# Fitting a minibinder to AtoC

A surface that sets aromatic and aliphatic side chains beside charged ones poses a chemical problem: a binder must cover nonpolar atoms without stranding charges away from water or a partner. Here that surface belongs to acetoacetate metabolism regulatory protein AtoC from Euryarchaeota, and the binder is a helical protein of 79 residues. All structures and outcomes are computed predictions rather than measurements.

Target sequence: MVKVLIAEDYLELLDFYKISLGYELLLAKDGDEALEMYIKHKPDIVLMDLKLPKKDGIEVTKEILKIDPDARIVAITAYGYLGPKALEVGAKDVIRKPFKISELNDLISKYAKKQN

Starting binder: MIDEMIAEAERFANDPGPVQKVRDWGESHRIALEMFKGLLGDDPEEPLNPMNYRELRVVLEGRRELRRKVREALAAAAQ

Computed backbone of the complex, before any changes:
């Protein structure tokens, strides 16, 4: 089963993901937690909210890719100006909130590491 | 009902006051409500497609929490 790390600090959206996605979910509520969970669990894809407390999502994306250049990170943001910045540091794609769950499922299918 | 919640969240997101967090919290809640609304589908044969209990509980608790945080932040700023 695809292992998905979601970095999101807004509890309603975390519950949205729990309700609407059928993958194994790892949920991080800040940037430090997201990095910790990546190192410990090596998820197949990261859904990275770019506005996180403690360590912002762009910085976490850079740090993950420094540790694992093959990491698959899709940025999530409500703010259009942040999308180009995420791509610049190595995110595979960007999705704008609000989005339909089908759009997110398509991105997971497209970018998640293949399972053997 | 969810459209009324969205309208309220938009009012907070556009709050003209000095507390930026009120706007941020309003926008975050608005976005979450829009995403939950998207799960309901837009089926003209079922125009009253209600949220299930899990979804409804989440959005109602979110509204309660938004209102509480806004009250506290505005009270603190008034001191």
């Amino acid at each position: 089963m695809v292992k998905v790390l979601i970095a999101e600090d807004y509890l309603e959206l975390l519950d949205f993901y729990k309700i609407s996605l059928g993958y194994e979910l790892l949920l991080a509520k800040d940037g430090d937690e997201a990095l910790e969970m990546y190192i410990k669990h090596k998820p197949d894809i990261v859904l990275m909210d770019l506005k996180l407390p403690k360590k912002d999502g762009i910085e976490v994306t850079k740090e993950i890719l420094k540790i694992d250049p093959d990491a698959r990170i899709v940025a999530i943001t409500a703010y259009g100006y942040l999308g180009p910045k995420a791509l610049e540091v190595g995110a595979k794609d960007v999705i704008r909130k609000p989005f339909k769950i089908s759009e997110l499922n398509d991105l997971i299918s497209k970018y998640a590491k293949k399972q053997n | 009902m969810i459209d009324e919640m969205i309208a309220e969240a938009e009012r907070f997101a556009n709050d003209p006051g000095p507390v930026q967090k009120v706007r941020d919290w309003g926008e975050s809640h608005r976005i979450a409500l829009e995403m939950f609304k998207g799960l309901l589908g837009d089926d003209p044969e079922e125009p009253l497609n209600p949220m299930n209990y899990r979804e409804l509980r989440v959005v109602l608790e979110g509204r309660r929490e938004l209102r509480r945080k806004v009250r506290e932040a505005l009270a603190a700023a008034a001191q």

The binder engages through helices 2 and 3. Each candidate applies its swaps to the incumbent, the best design so far, beginning with the starting binder.

## I31D+E55I

Problem: True or false: I31D+E55I would cost the binder some binding.

Solution: True; a large loss is predicted. Binder I31, on helix 2, rests against target K97 and P98, while E55, on helix 3, grazes target I19. The candidate cannot be placed reliably. Aspartate may suit the nonpolar proline ring poorly, but neither swap is tested alone.

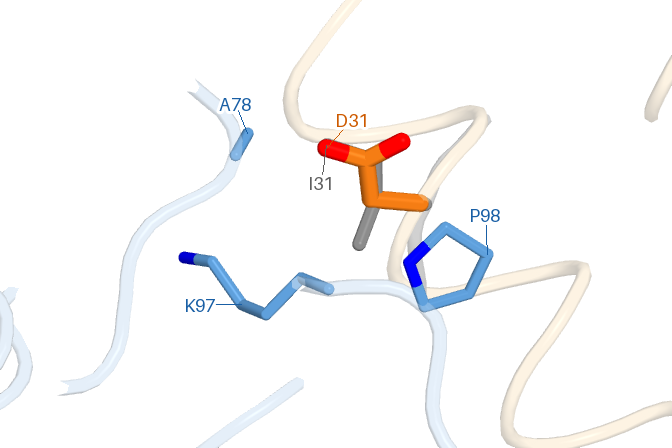
I31D laid onto the earlier pose near target A78, K97 and P98, with the old side chain gray, the new one orange and target residues blue. In every panel, a dashed line is a polar contact in that particular model; the text follows the consensus of the predictions, so the two can differ.

## I31D+A32L

Problem: Does I31D+A32L cost us anything in binding?

Solution: Yes, predicted binding falls sharply. Binder A32 lies against target Y10, E12 and L13. Leucine adds bulk there while its neighbor trades a hydrocarbon side chain for a charge. Without a dependable pose, their effects cannot be separated.

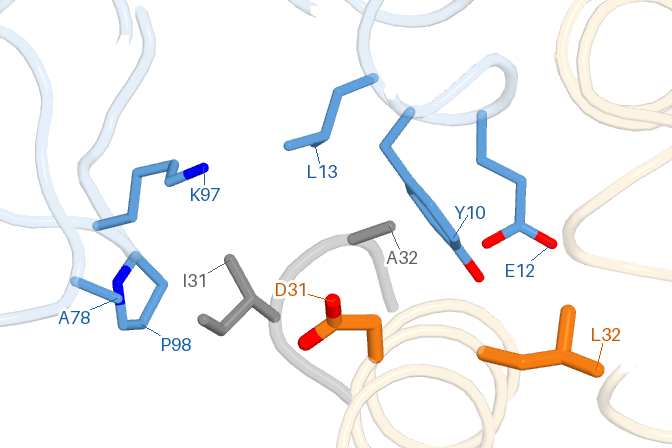
I31D+A32L laid onto the earlier pose near target Y10, E12, L13, K97 and P98.

## N14R+H29F+I31D+A32L

Problem: Does N14R+H29F+I31D+A32L show enhanced affinity over the incumbent?

Solution: No, predicted affinity is greatly diminished, and the pose is uncertain. Binder N14, on helix 1, has no lasting target contact. Phenylalanine cannot reproduce the side-chain hydrogen bonds from H29 to target Y10 and E12. I31D is common to every loss so far, making it a suspect.

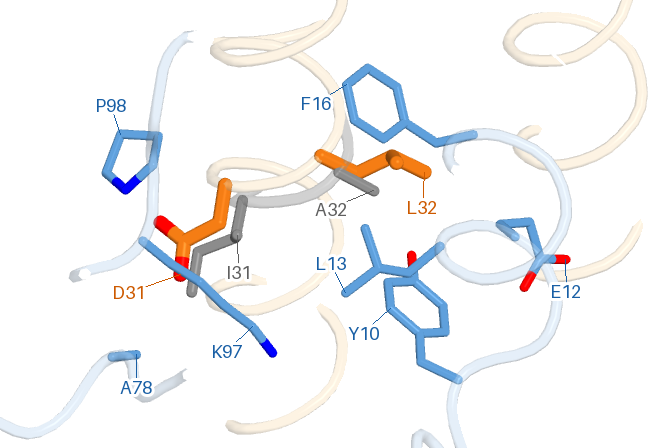
I31D+A32L near target Y10, L13, F16, K97 and P98.

## K21E+H29F+G41P+E65D

Problem: Evaluate K21E+H29F+G41P+E65D against the incumbent.

Solution: It probably underperforms by a wide margin, and no reliable pose emerges. Of these binder positions, only H29 steadily contacts the target. Its hydrogen bonds could matter, but so could the fold: proline restricts the loop at 41, and aspartate favors helices less than glutamate does.

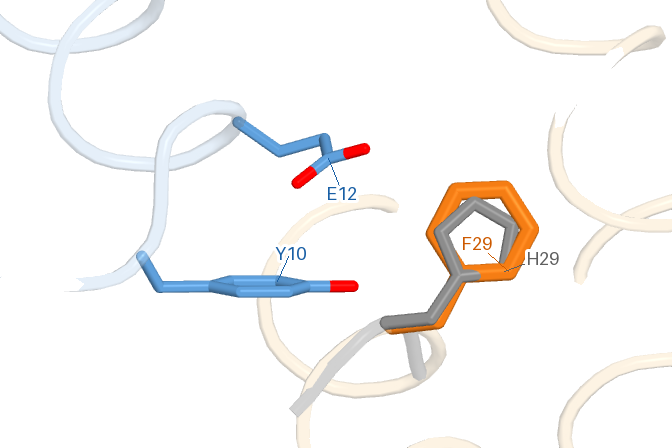
H29F beside target Y10 and E12.

## W25R+S28N+Y53Q+E55I

Problem: Is W25R+S28N+Y53Q+E55I a gain-of-affinity combination?

Solution: Yes, predicted affinity improves greatly, and this becomes the incumbent. Where binder E55 only brushes target I19, I55 packs against both F16 and I19. Binder M51 also reaches target S20, although A32 and M35 shed some contacts. Binder positions 25 and 28 meet target Y10 much as before, and 53 stays off the interface. Replacing a carboxylate with hydrocarbon beside nonpolar residues is a plausible explanation, though E55I is not isolated.

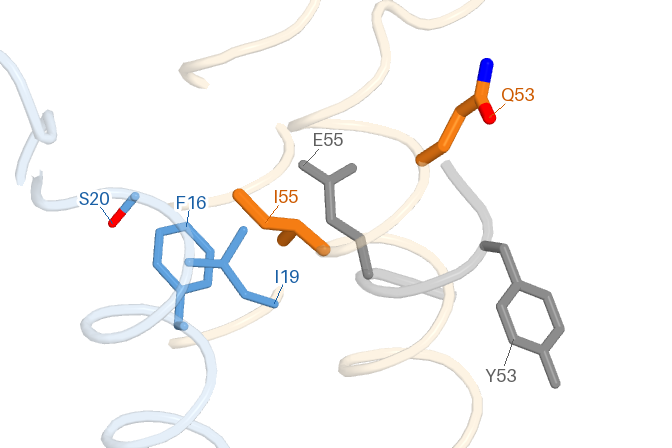
Y53Q+E55I with target F16, I19 and S20.

## H29Y+I31Q+L39Q+K69R

Problem: Is this binder improved by H29Y+I31Q+L39Q+K69R?

Solution: It appears not; modelled binding worsens greatly. Binder Y29 leans on target Y10, replacing the H29 hydrogen bond to target E12. Q31 leaves target K97 and P98 for A78, and Q39 keeps target F16 but loses I101. A new salt bridge from R69 to target E12 apparently cannot compensate.

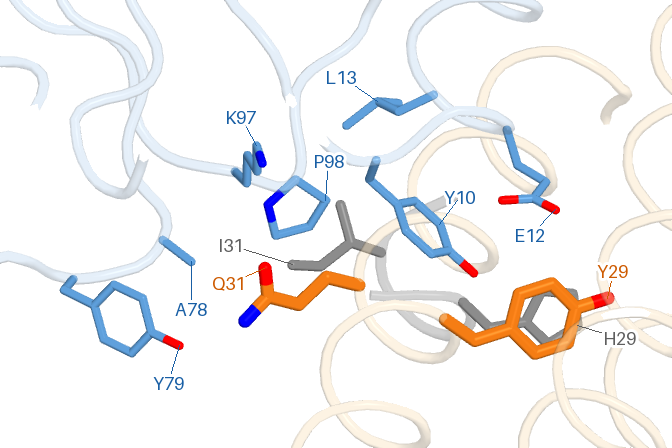
H29Y+I31Q near target Y10, E12, A78, K97 and P98.

## F36I+I55L

Problem: True or false: F36I+I55L would cost the binder some binding.

Solution: True; the predicted loss is large. Binder I36 meets target F16 more fully than F36 does, but L55 loses that ring, keeping only target I19. The H29 hydrogen bond to target E12 also disappears. Both swaps stay hydrophobic, which suggests that shape matters too.

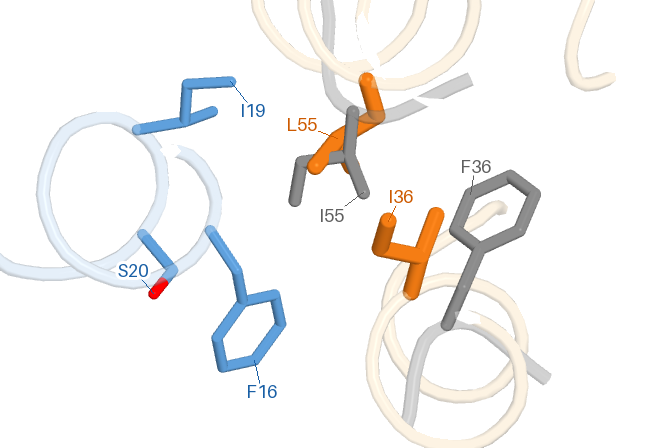
F36I+I55L near target F16, I19 and S20.

## E34Q+M35I+G38N+V58F

Problem: Does E34Q+M35I+G38N+V58F cost us any binding?

Solution: Yes, a great deal in the prediction, with no trustworthy pose. In the incumbent, M35 spans target L13, F16, P98 and F99, E34 meets target P98, V58 meets target E12 and D15, and G38 has no steady partner. Branched isoleucine may lack methionine's reach, and phenylalanine may crowd the acids.

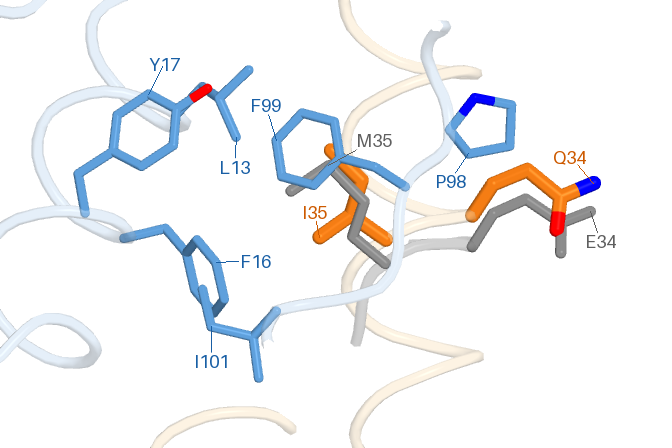
E34Q+M35I near target L13, F16, P98 and F99.

## R54H+V58N

Problem: Does R54H+V58N show enhanced affinity over the incumbent?

Solution: No, computed affinity is much diminished. Binder H54 retains contact with target I19, and N58 adds a hydrogen bond to target D15. However, binder positions 29, 32 and 58 all lose contacts with target E12. The new bond may do little more than replace one to water.

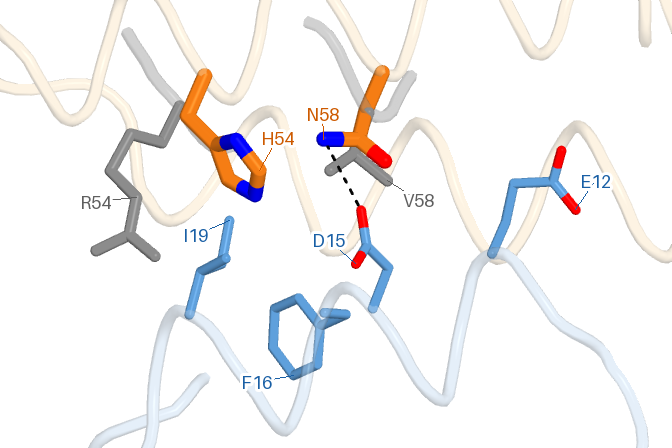
R54H+V58N near target E12, D15 and I19.

## A32I+V59A

Problem: Evaluate A32I+V59A against the incumbent.

Solution: It probably falls far short. Binder I32 adds target Y10 and L13 to alanine's contact with E12, while A59 gives up a glancing touch on that acid. Elsewhere, binder H29 loses its bond to target E12, I55 loses target F16, and M51 loses target S20. The local gain may come with a shift that unsettles helix 3.

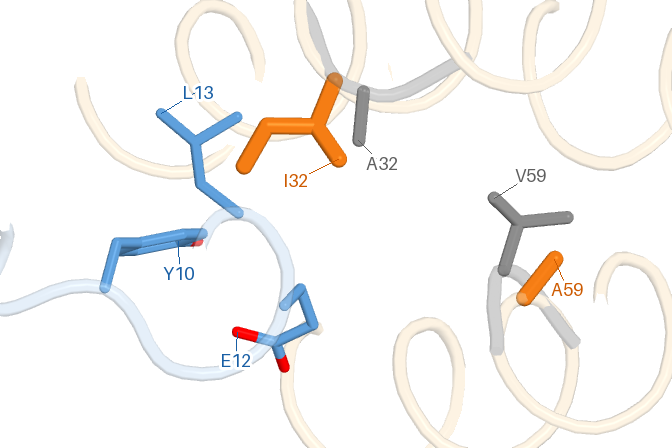
A32I+V59A near target Y10, E12 and L13.

## A32L+E61R

Problem: Is A32L+E61R a gain-of-affinity pair?

Solution: Yes, predicted affinity improves, and both swaps enter the incumbent. Binder L32 covers target Y10, E12, L13 and F16, where alanine meets only E12. On helix 3, E61 has no steady partner, whereas R61 forms salt bridges with target E12 and D15. Binder H29 moves its hydrogen bond from target E12 to Y10. Fuller packing and complementary charge may both contribute.

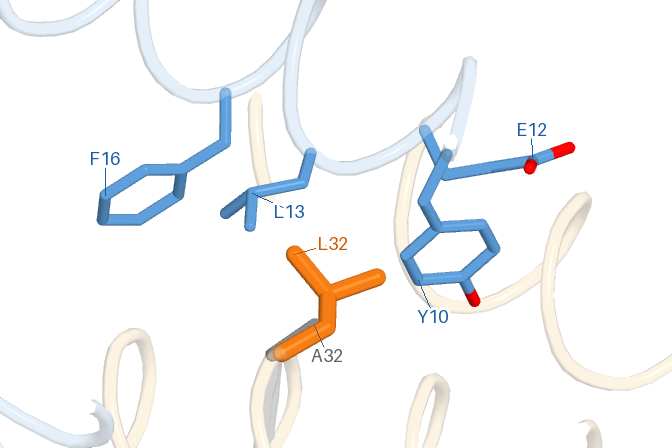
A32L among target Y10, E12, L13 and F16.

## L32H+L39D

Problem: Is this binder improved by L32H+L39D?

Solution: It appears not; predicted binding is far weaker. Binder H32 loses target L13. D39 hydrogen-bonds to the backbone of target I101 but abandons F16. Removing water from polar groups on this nonpolar patch probably costs more than the bond repays.

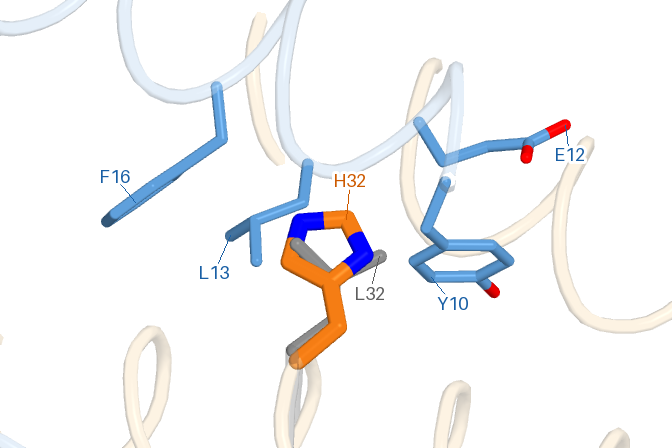
L32H among target Y10, E12, L13 and F16.

## H29Y+L32E

Problem: True or false: H29Y+L32E would cost the binder some binding.

Solution: True; modelled binding drops steeply. Binder Y29 only skims target Y10, losing histidine's hydrogen bond. E32 bonds to that tyrosine instead but withdraws from target E12, L13 and F16. Lost packing and repulsion between the glutamates are both plausible causes.

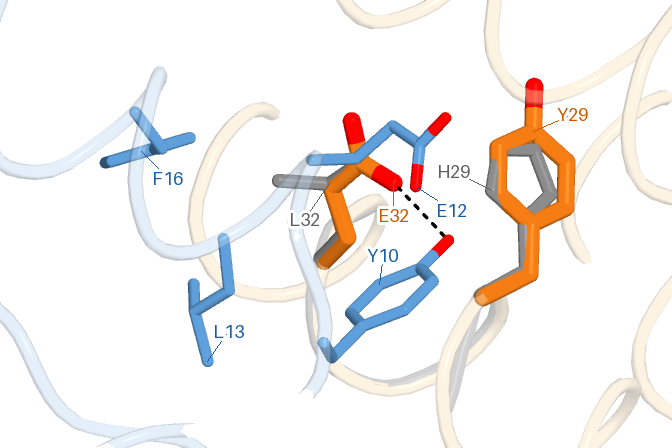
H29Y+L32E near target Y10, E12, L13 and F16.

## N28W+M35W+V58N+G62R

Problem: Does N28W+M35W+V58N+G62R cost us any binding?

Solution: Yes, a heavy loss is predicted, and the placement is unresolved. Binder N28 and G62 both border target Y10, V58 meets target E12 and D15, and M35 nestles among target L13, F16, Y17, P98 and F99. Much larger side chains at 28, 35 and 62 may simply not fit.

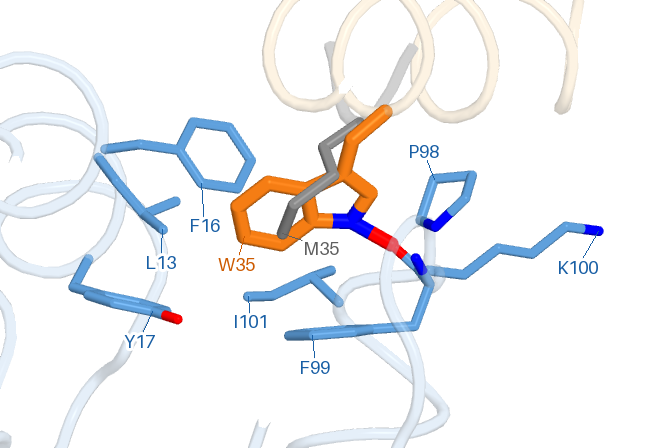
M35W among target L13, F16, Y17, P98 and F99.

## L39F+R61H

Problem: Does L39F+R61H show enhanced affinity over the incumbent?

Solution: No, predicted affinity is diminished. Binder F39 keeps target F16 and I101 and adds S20, which binder M51 releases. H61 touches target E12, but this shorter, mostly neutral side chain forms none of arginine's salt bridges. Their loss may outweigh any extra packing.

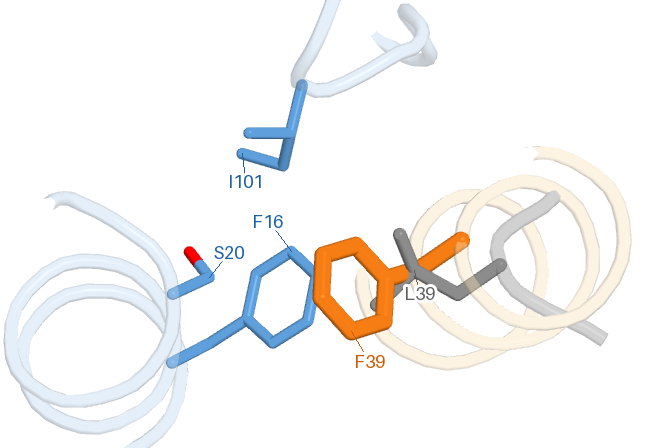
L39F near target F16, S20 and I101.

## L39Y+R54Y

Problem: Evaluate L39Y+R54Y against the incumbent.

Solution: It probably underperforms badly. Binder Y39 reaches target F16, S20 and I101, as phenylalanine does, while Y54 retains little of arginine's contact with target I19. Both candidates with a ring at 39 lose ground, hinting that leucine fits better, although each carries a second swap.

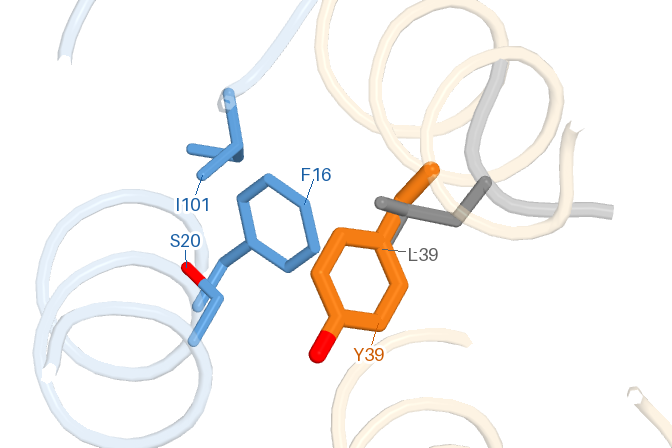
L39Y near target F16, S20 and I101.

## P18L+H29F

Problem: Is P18L+H29F a gain-of-affinity pair?

Solution: Yes, computed affinity improves, and this candidate becomes the incumbent. The contacts do not explain why: binder loop position 18 has no steady target contact before or after, and F29 trades a hydrogen bond to target Y10 for a light touch. Since H29F also appears in earlier losing candidates, those losses do not show it to be harmful in itself.

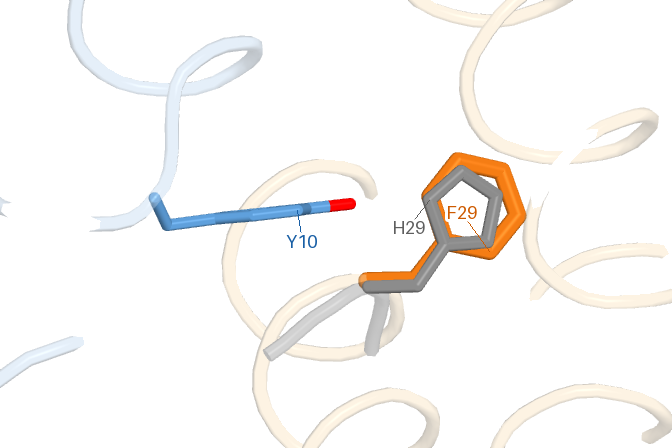
H29F beside target Y10.

## N28I+F29N

Problem: Is this binder improved by N28I+F29N?

Solution: It appears not; predicted binding worsens greatly, with no convincing pose. Binder N28 rests on target Y10, and F29 grazes it. Branching at 28 could disturb that fit, or asparagine at 29 could weaken helix 2.

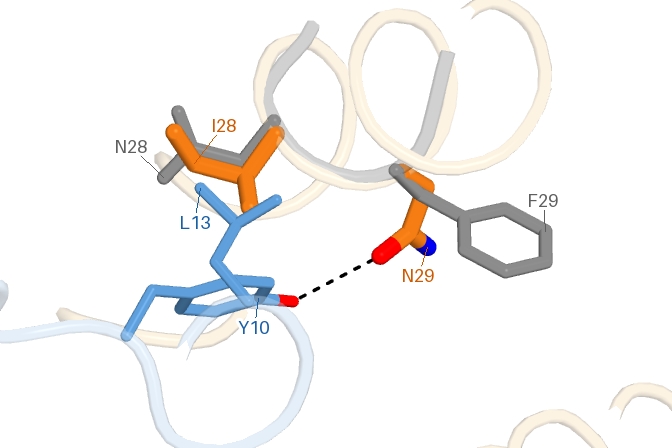
N28I+F29N near target Y10 and L13.

## I31Y+M35V

Problem: True or false: I31Y+M35V would cost the binder some binding.

Solution: True; a large loss is expected. Binder Y31 keeps target K97 but exchanges P98 for A78. The shorter V35 keeps target F16 and F99 and gains I101, yet loses L13 and P98. Both positions let go of the target proline, which may explain the decline.

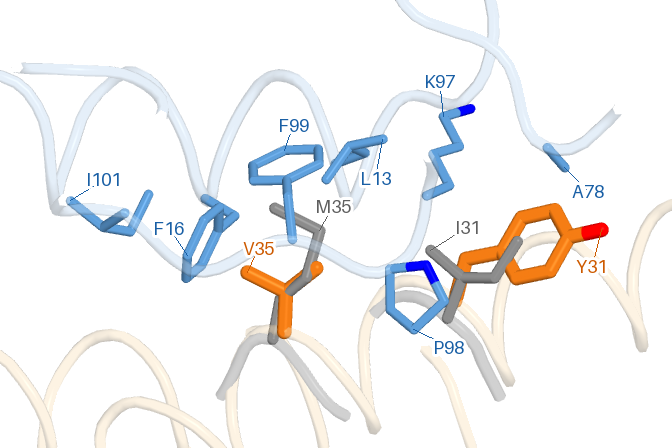
I31Y+M35V near target L13, F16, A78, K97, P98, F99 and I101.

## The overall best design

The best design comes from the P18L+H29F candidate and also carries W25R+S28N+Y53Q+E55I and A32L+E61R. It is predicted to bind far better than the start, with a confidently modelled interface.

Final sequence: MIDEMIAEAERFANDPGLVQKVRDRGENFRILLEMFKGLLGDDPEEPLNPMNQRILRVVLRGRRELRRKVREALAAAAQ

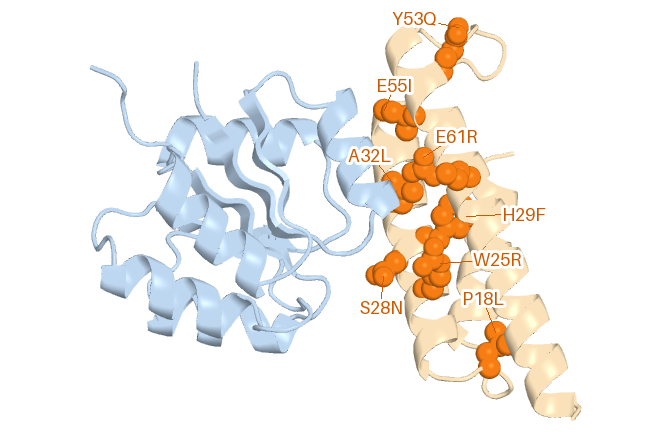
The final complex, with the target pale blue, the binder pale orange and side chains that differ from the start as orange spheres.

## What this target wants

The predictions favor an aliphatic core on binder helix 2: I31 against target K97 and P98, L32 across target Y10, E12, L13 and F16, a long, flexible M35 among target L13, F16, P98 and F99, and L39 against target F16 and I101. At its edges, binder N28 meets target Y10 and binder E34 meets target P98.

On helix 3, they favor branched I55 against target F16 and I19, supported by M51 on target S20 and R54 on target I19. The target acids E12 and D15 appear best matched by a compact V58 and a long, positive R61.

Because the swaps come in groups, preferences at single positions remain inferences. The predictions disfavor polar or acidic replacements at binder positions 31, 32 and 39, aromatic rings at 31 and 39, and branched or very bulky residues at 35. They also argue against buying a new hydrogen bond at the price of existing nonpolar packing.